The site on this thymidylate kinase-like domain-containing protein from Bacillales posed a problem of mixed chemistry. Its helices and loops interspersed greasy side chains with charged ones, and burying the former risks stripping water from the latter. The binder was a 117-residue nanobody. All structures were computed, and each effect on binding was judged from the modelled interface, not measured. Numbering runs sequentially along each chain and follows no antibody scheme.

Target sequence: MTTRPKQLIIIDGMPGSGKTTCASSAAELLTSRGVANRCILELEENHPLFIRGYEFTSLADEDQAELFTIQLEAVFRRFVEERLGSGDEVTVIESVLFQDAVSCAHHMGMALPELIKLTASLQEILAALNPVLIYFYQPDVEAQWRFICSVRGNEWGPVSLHTDEDFREAAALWSGSQAFVRSVVDVWDIPKLVIENKDYRWAEYKQRVGGFIEEQVINVY

Starting nanobody: QVQLQESGGGLVQAGGSLRLSCAASGSIFIIYEVGWYRQAPGKQRELVAVIEGKSTKYADSVKGRFTISRDNAKNTVYLQMDSLRPEDTAVYYCNARPPSRAIEGYWGQGTQVTVSS

A model of the two together, with the target as the first chain:
């Protein structure tokens, strides 16, 4: 009798998409169905998917882009190996693939060919965990940043957004990375749910996410 | 594209002053949490000053002589260094918390400060 294959639920999208709440709800659903699971939120202390001990100034620099890629691949490989050896049947991660890893590379100026190669490499590394994706897409990125700041204030973490120009610049940065990420998501051959957040209907989105997890993770075995 | 650029370093006599700048290119929201660090030849990099929002902290070795400040209109963090001593000679780096979390922070390329006797 073979053991159930490990699975990975990836919950991703730009900041303020409700990913943390979605990830917590996914873990609660899995637990309620007797599925051993581990939920790793973006703000996890000593997060296993972040690079430490290296300094970067620009990923337009070829040597730095190579170092970033090698180190990021190494932490992702280590994560996969550890998760395959764990007692958990399902792992839930949020934000760390696209919002963090890929968007960081994009925002720091990594050339498009190298960004494509990095993204494909991470997808290949994660394949051993049989991933499924829940992706929150923001059609109006500027409105999203204004919404986040209306809730969190104008200064929080790495953010200081006060003027209309500030919001337009933030929107330009994140629209660029989101456009690249969407192109990757659209062609990624895995089970996926894309939620386009036009109207902030969080209760509806939660129900769609629950149904997707039932179909693609819980009821498969 | 987001990059940090330090400027304002140079050669100065002991007792003199310099003002360092750390400016973000391409985006202004990364200056909320900025640290200044320095590294002298043969030594480990050490924290000099941090500004996080309105809060500031300083290394004991520079208290009363150095002042960190932020100019949101210019998207720039400054380190005003007064009463400079030869032991302040180092490469000074700024570090800012990134908009995406894959790394510990964005670093500038550094600016040399040399204090002669």
């Amino acid at each position: 009798m073979t053991t159930r294959p490990k699975q990975l639920i990836i919950i991703d999208g730009m900041p303020g998409s409700g990913k943390t709440t979605c990830a917590s709800s996914a873990a609660e659903l899995l637990t309620s169905r007797g599925v051993a699971n581990r939920c790793i939120l973006e703000l996890e202390e000593n997060h296993p998917l972040f690079i430490r001990g290296y300094e970067f100034t620009s990923l337009a620099d070829e040597d730095q882009a190579e170092l970033f890629t090698i180190q990021l691949e190494a932490v992702f490989r280590r994560f996969v190996e550890e998760r395959l050896g764990s007692g958990d049947e399902v792992t839930v991660i949020e934000s760390v693939l696209f919002q963090d890893a890929v968007s960081c590379a994009h925002h720091m100026g990594m050339a498009l060919p190298e960004l494509i190669k990095l993204t494909a490499s991470l997808q290949e590394i994660l394949a051993a965990l049989n991933p499924v994706l829940i992706y929150f897409y923001q059609p109006d990125v500027e409105a999203q940043w204004r919404f986040i700041c209306s809730v969190r204030g104008n200064e929080w973490g790495p953010v200081s957004l006060h003027t209309d120009e500030d919001f337009r610049e933030a929107a330009a940065l994140w629209s660029g990375s989101q456009a690249f990420v969407r192109s990757v998501v659209d062609v990624w051959d895995i089970p996926k749910l894309v939620i386009e957040n036009k109207d902030y209907r969080w209760a509806e989105y939660k129900q769609r996410v629950g149904g997707f997890i039932e179909e693609q993770v819980i009821n498969v075995y | 594209q987001v990059q940090l650029q330090e400027s304002g370093g140079g050669l100065v006599q002991a007792g003199g002053s310099l003002r360092l700048s750390c400016a973000a290119s391409g985006s202004i929201f990364i200056i909320y949490e900025v640290g200044w660090y320095r590294q002298a030849p043969g030594k480990q990099r050490e924290l000099v000053a941090v500004i996080e929002g309105k809060s500031t902290k300083y290394a004991d070795s520079v208290k009363g002589r150095f002042t960190i400040s932020r100019d949101n209109a210019k998207n720039t963090v400054y380190l005003q260094m007064d009463s400079l001593r030869p032991e302040d000679t180092a490469v000074y780096y700024c570090n800012a918390r990134p908009p995406s979390r894959a790394i510990e922070g964005y670093w500038g390329q550094g600016t040399q400060v040399t204090v002669s006797s």

The starting nanobody had no reliably predicted pose. It was the first template, meaning the best design so far, on which each step was built and against which it was compared.

The Gly53→Arg variant, altered in CDR2, was predicted to engage the target less strongly than the template did. Neither design docked convincingly, so contacts could not explain the result.

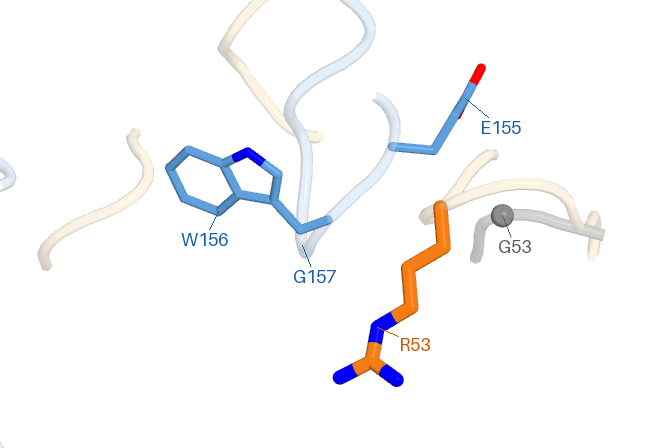
Gly53→Arg near target Glu155, Trp156 and Gly157, with the old residue gray, the new one orange and the target blue. The close-ups each come from a single predicted structure, whose polar contacts are dashed; some don't hold up in repeat predictions, and the text doesn't count them.

Glu33→Lys/Glu104→Lys/Tyr106→Glu was computed to be a probable impairment. These swaps reversed charges in CDR1 and CDR3 and replaced a CDR3 ring with an acid, while the pose remained uncertain.

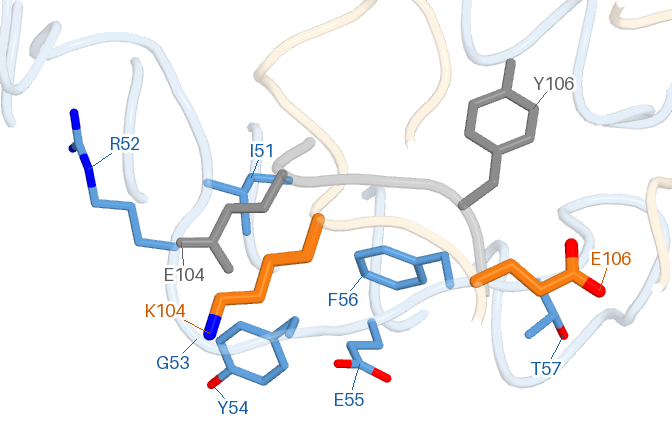
Glu104→Lys/Tyr106→Glu beside the target stretch from Ile51 to Thr57.

Following Tyr32→Trp/Tyr106→Gln, predicted affinity decreased relative to the template. The larger CDR1 ring and the CDR3 amide again gave no dependable pose to interpret.

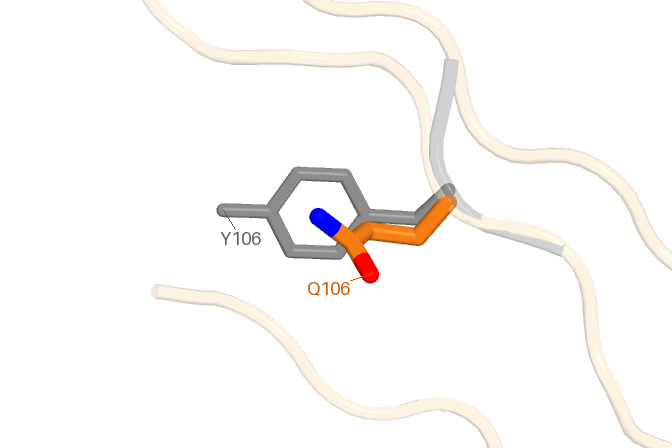
Tyr106→Gln, with the old binder overlaid on the new pose and no target residue near enough to draw.

Tyr106→Phe rendered the nanobody a more potent binder in the model and became the template. A credible pose emerged, with this CDR3 ring against target Phe56, Leu59, Cys104 and Met108. Removing the hydroxyl probably suited that nonpolar patch.

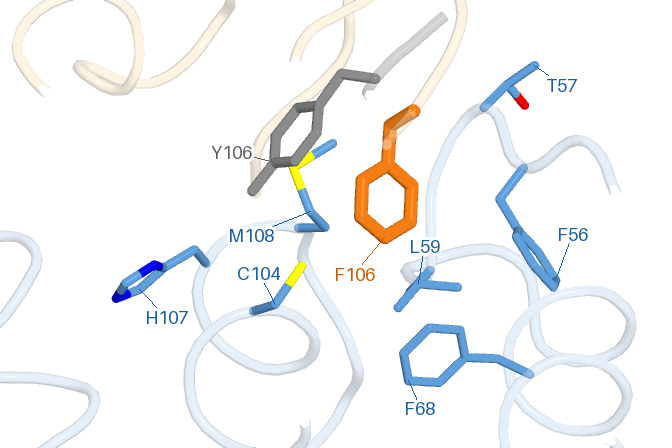
Tyr106→Phe among target Phe56, Leu59, Cys104 and Met108.

Following Arg101→Pro/Ala102→Thr in CDR3, the nanobody was expected to bind more strongly, and both swaps were kept. Arg101 had rested on target Leu43, whereas proline met target Glu42, Phe50 and Asp100. Thr102 retained alanine's backbone pairing with target Ile51, nestled against target Phe68, Ala101 and Cys104, and hydrogen-bonded to the target backbone at Asp100 and Ala101. Both new residues bonded through their backbones to target Arg52. Proline's rigidity and threonine's hydroxyl may each have helped.

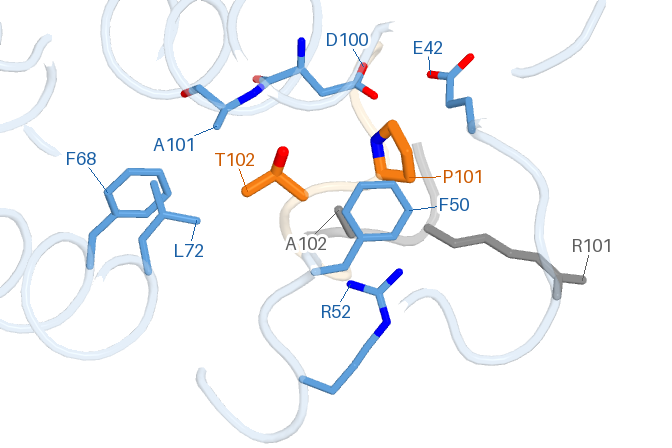
Arg101→Pro/Ala102→Thr with target Glu42, Phe50, Arg52, Phe68 and Asp100.

The Gly53→Arg/Ile103→Arg variant was predicted to engage the target far less strongly than the template did. Gly53 had only grazed target Glu155, but Ile103 in CDR3 had lain against target Phe56, Phe68, Cys104 and Met108. No reliable pose survived. Charge in that greasy patch was a plausible cause, although Gly53→Arg had also been unfavorable alone.

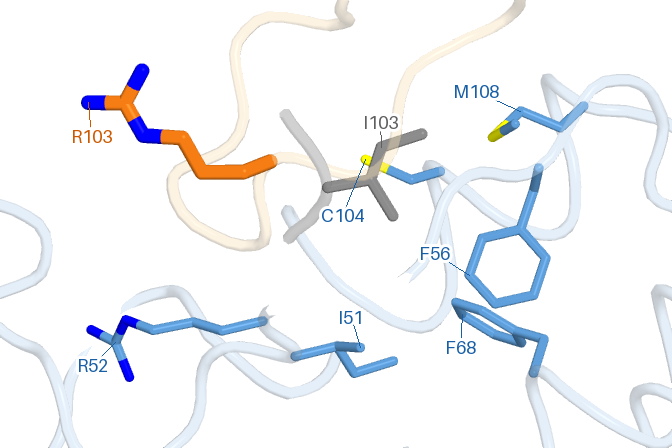
Ile103→Arg near target Phe56, Phe68, Cys104 and Met108.

Ser100→Asp in CDR3 was computed to be a probable severe impairment. Serine had touched target Asp100 and hydrogen-bonded to its backbone, whereas the variant could not be placed with confidence. Repulsion between neighboring carboxylates was a likely reason.

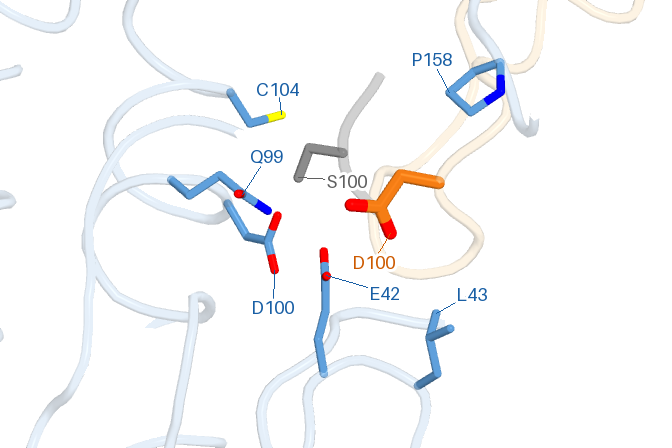
Ser100→Asp, overlaid on the earlier pose, near target Glu42, Gln99 and Asp100.

After Tyr32→Gly, predicted affinity was roughly maintained, and the template stayed unchanged. Tyrosine had merely brushed target Pro158, and glycine skimmed target Gly157 and Pro158, suggesting that the ring had contributed little at this stage.

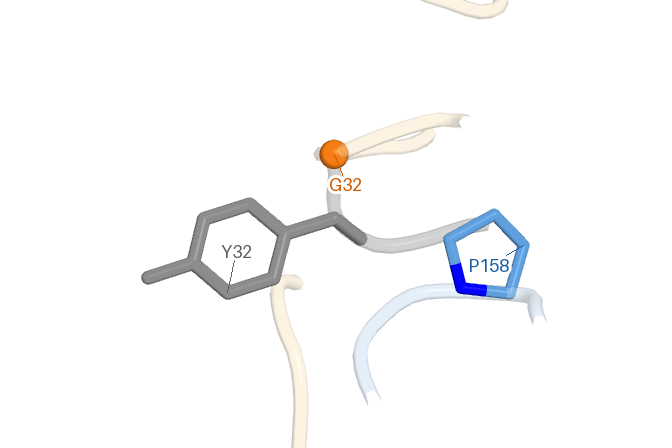
Tyr32→Gly near target Pro158, with the old binder overlaid on the new pose.

Tyr32→Met/Pro99→Trp made the modelled binding more potent and was carried forward. In CDR3, Pro99 had scarcely reached target Pro158 and Trp174, whereas tryptophan lay against target Pro15, Trp156, Val159 and Trp174. Met32 made firmer contact with target Pro158 than tyrosine had. The indole plausibly filled a hydrophobic hollow, although its effect was not isolated.

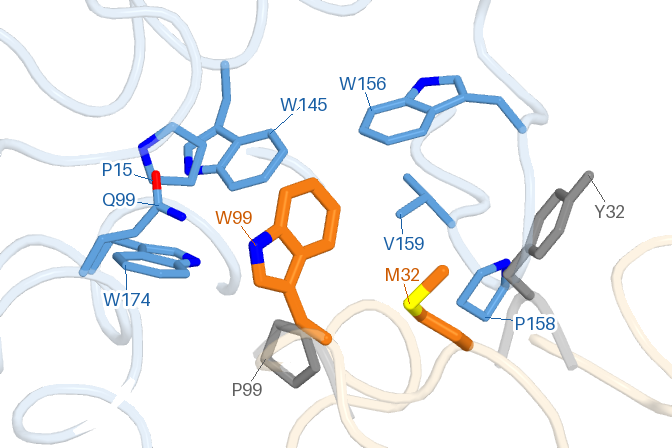
Tyr32→Met/Pro99→Trp with target Pro15, Trp156, Pro158, Val159 and Trp174.

Following Phe29→Lys/Pro101→Leu, the nanobody was expected to bind much more weakly. Phe29 in CDR1 had covered target Leu161, Glu169 and Ala170, of which lysine only brushed Glu169. Leu101 kept proline's contacts with target Phe50 and Arg52 but traded target Asp100 for Glu42. Lost aromatic packing, a looser CDR3 or both could have been responsible.

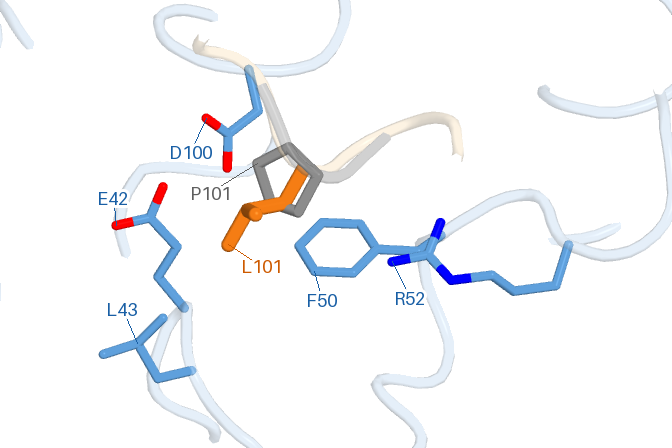
Pro101→Leu near target Glu42, Phe50, Arg52 and Asp100.

The Phe29→Tyr/Ile103→Val/Glu104→Asp variant was predicted to engage the target more strongly than the template, which it replaced. Tyr29 preserved the ring's contacts, added target Val159, and hydrogen-bonded to target Glu169 and, through its own backbone, target Trp174. Val103 stayed on target Ile51, Phe56 and Phe68 but left Cys104. Asp104 kept glutamate's bond to the backbone of target Gly53 and gained a salt bridge with target Arg52. Together, these conservative swaps seemed to refine polar pairing.

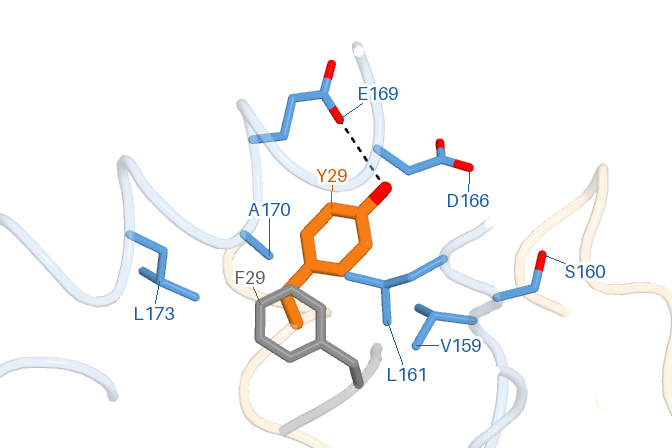
Phe29→Tyr against target Val159, Leu161, Glu169 and Ala170.

Tyr29→Ala/Phe106→Arg was computed to be a probable large impairment. Ala29 held none of tyrosine's contacts steadily. Arg106 left target Phe56, Cys104 and Met108, lying against target Glu55 and Thr57. The pose shifted, and binder Gln1 lost its hold on target Ser58, His107 and Met108. Either ring, or both, may have served as an anchor.

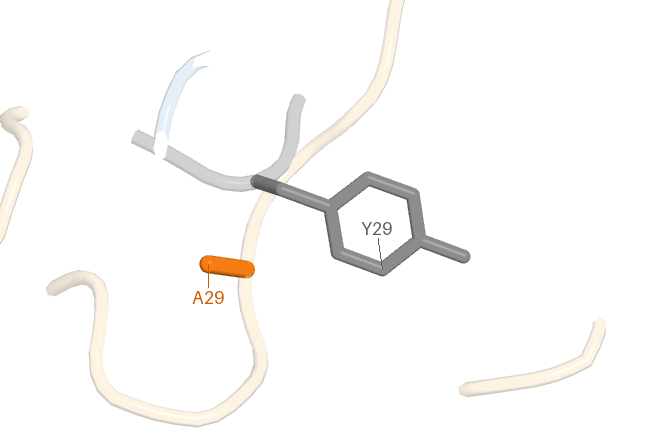
Tyr29→Ala, with the old binder overlaid on the new pose and no target residue within drawing distance.

Following Met32→Tyr/Glu33→Ser/Gly53→Ser/Pro98→Leu, predicted affinity increased, and all four swaps entered the template. Met32 had paired backbones with target Gly157, whereas tyrosine hydrogen-bonded to target Arg152 and leaned on target Trp156. Ser53 also met that tryptophan and bonded to the target backbone at Arg152 and Glu155, where glycine had made only glancing contact with the loop. Leu98 in CDR3 reached target Met108, while proline had lacked a steady partner. Position 33 remained peripheral. The individual contributions could not be separated.

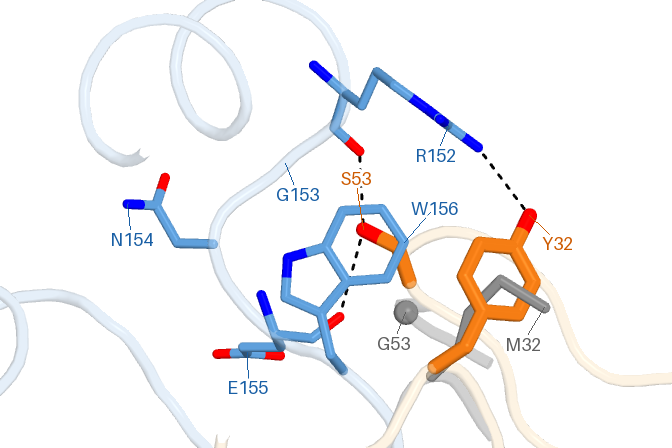
Met32→Tyr/Gly53→Ser beside the target stretch from Arg152 to Trp156.

Trp99→Phe/Thr102→Met/Asp104→Tyr rendered the nanobody a far less potent binder in the model. Phe99 retained most of tryptophan's neighbors but lost target Arg152. Met102 found nonpolar contacts yet forfeited threonine's hydrogen bonds. Tyr104 gave up the salt bridge to target Arg52 and only grazed target Glu55. Packing apparently could not compensate for the dismantled polar network.

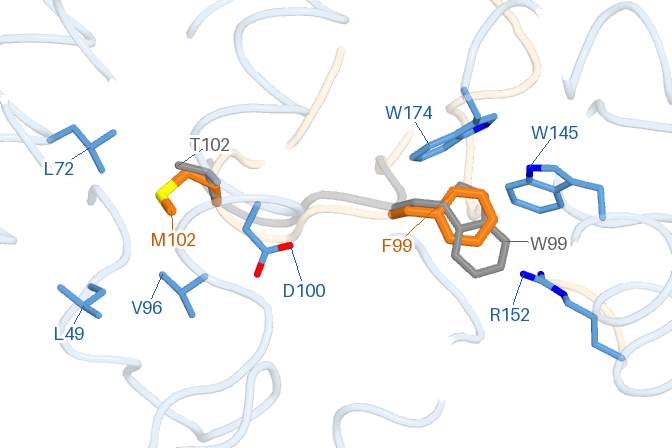
Trp99→Phe/Thr102→Met with target Leu72, Asp100, Trp145, Arg152 and Trp174.

Following Ile31→Leu/Gly105→Tyr, the nanobody was expected to bind far more weakly. Leu31 in CDR1 kept target Pro158 and added Val159. In CDR3, Gly105 had lightly touched target Phe56, whereas tyrosine settled on target Met108. Binder Gln1 and Val2 lost that methionine, and Gln1 also lost its backbone pairing with target His107. The new ring may have displaced the nanobody's N-terminus, although neither swap was tested alone.

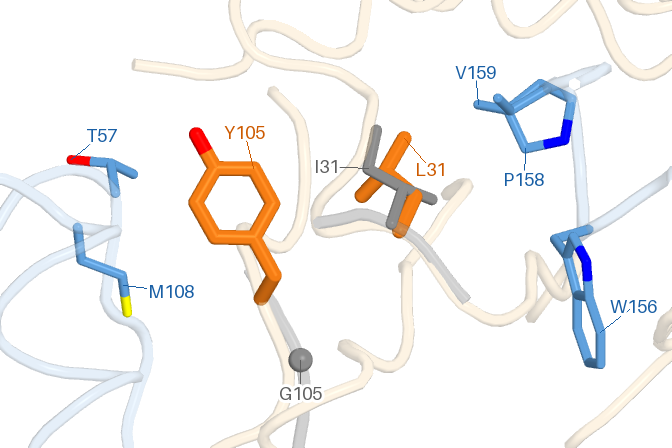
Ile31→Leu/Gly105→Tyr with target Thr57, Met108, Pro158 and Val159.

The best design was the template produced by Met32→Tyr/Glu33→Ser/Gly53→Ser/Pro98→Leu. It had a confidently modelled interface and was predicted to bind far better than the start. With Tyr32 restored, its net swaps were Phe29→Tyr/Glu33→Ser/Gly53→Ser/Pro98→Leu/Pro99→Trp/Arg101→Pro/Ala102→Thr/Ile103→Val/Glu104→Asp/Tyr106→Phe.

Final nanobody: QVQLQESGGGLVQAGGSLRLSCAASGSIYIIYSVGWYRQAPGKQRELVAVIESKSTKYADSVKGRFTISRDNAKNTVYLQMDSLRPEDTAVYYCNARLWSPTVDGFWGQGTQVTVSS

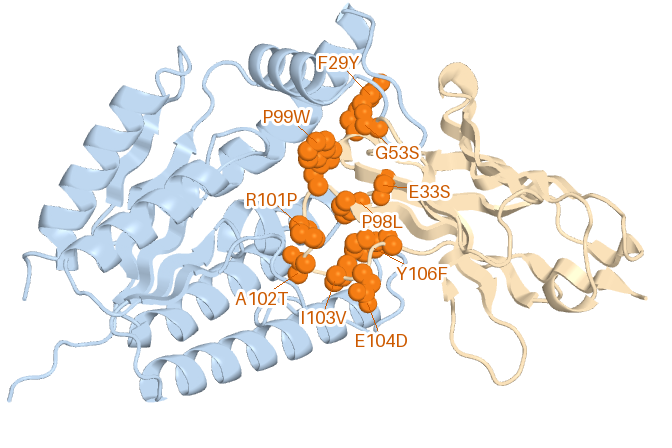
The final complex, with the target pale blue, the binder pale orange and side chains differing from the start as orange spheres.

Overall, the predictions favored a CDR3 that combined hydrophobic anchors with compact polar residues. Binder Trp99 occupied the target's tryptophan-rich hollow, while Phe106 and a branched aliphatic residue at 103 covered the patch around target Phe56. Between them, binder Ser100, Pro101 and Thr102 supplied close packing and hydrogen bonds, and Asp104 paired with target Arg52. Outside CDR3, the favored binder carried an aromatic residue at 29 against target Leu161 and Ala170, with Tyr32 and a small polar residue at 53 beside target Trp156. The predictions disfavored aspartate at binder position 100 and arginine at 53. On the less direct evidence of combined swaps, they also disfavored charge at 103 or 106, loss of the ring at 29, larger replacements at 101, 102 or 104, and bulk at 105 that competed with the N-terminus for target Met108.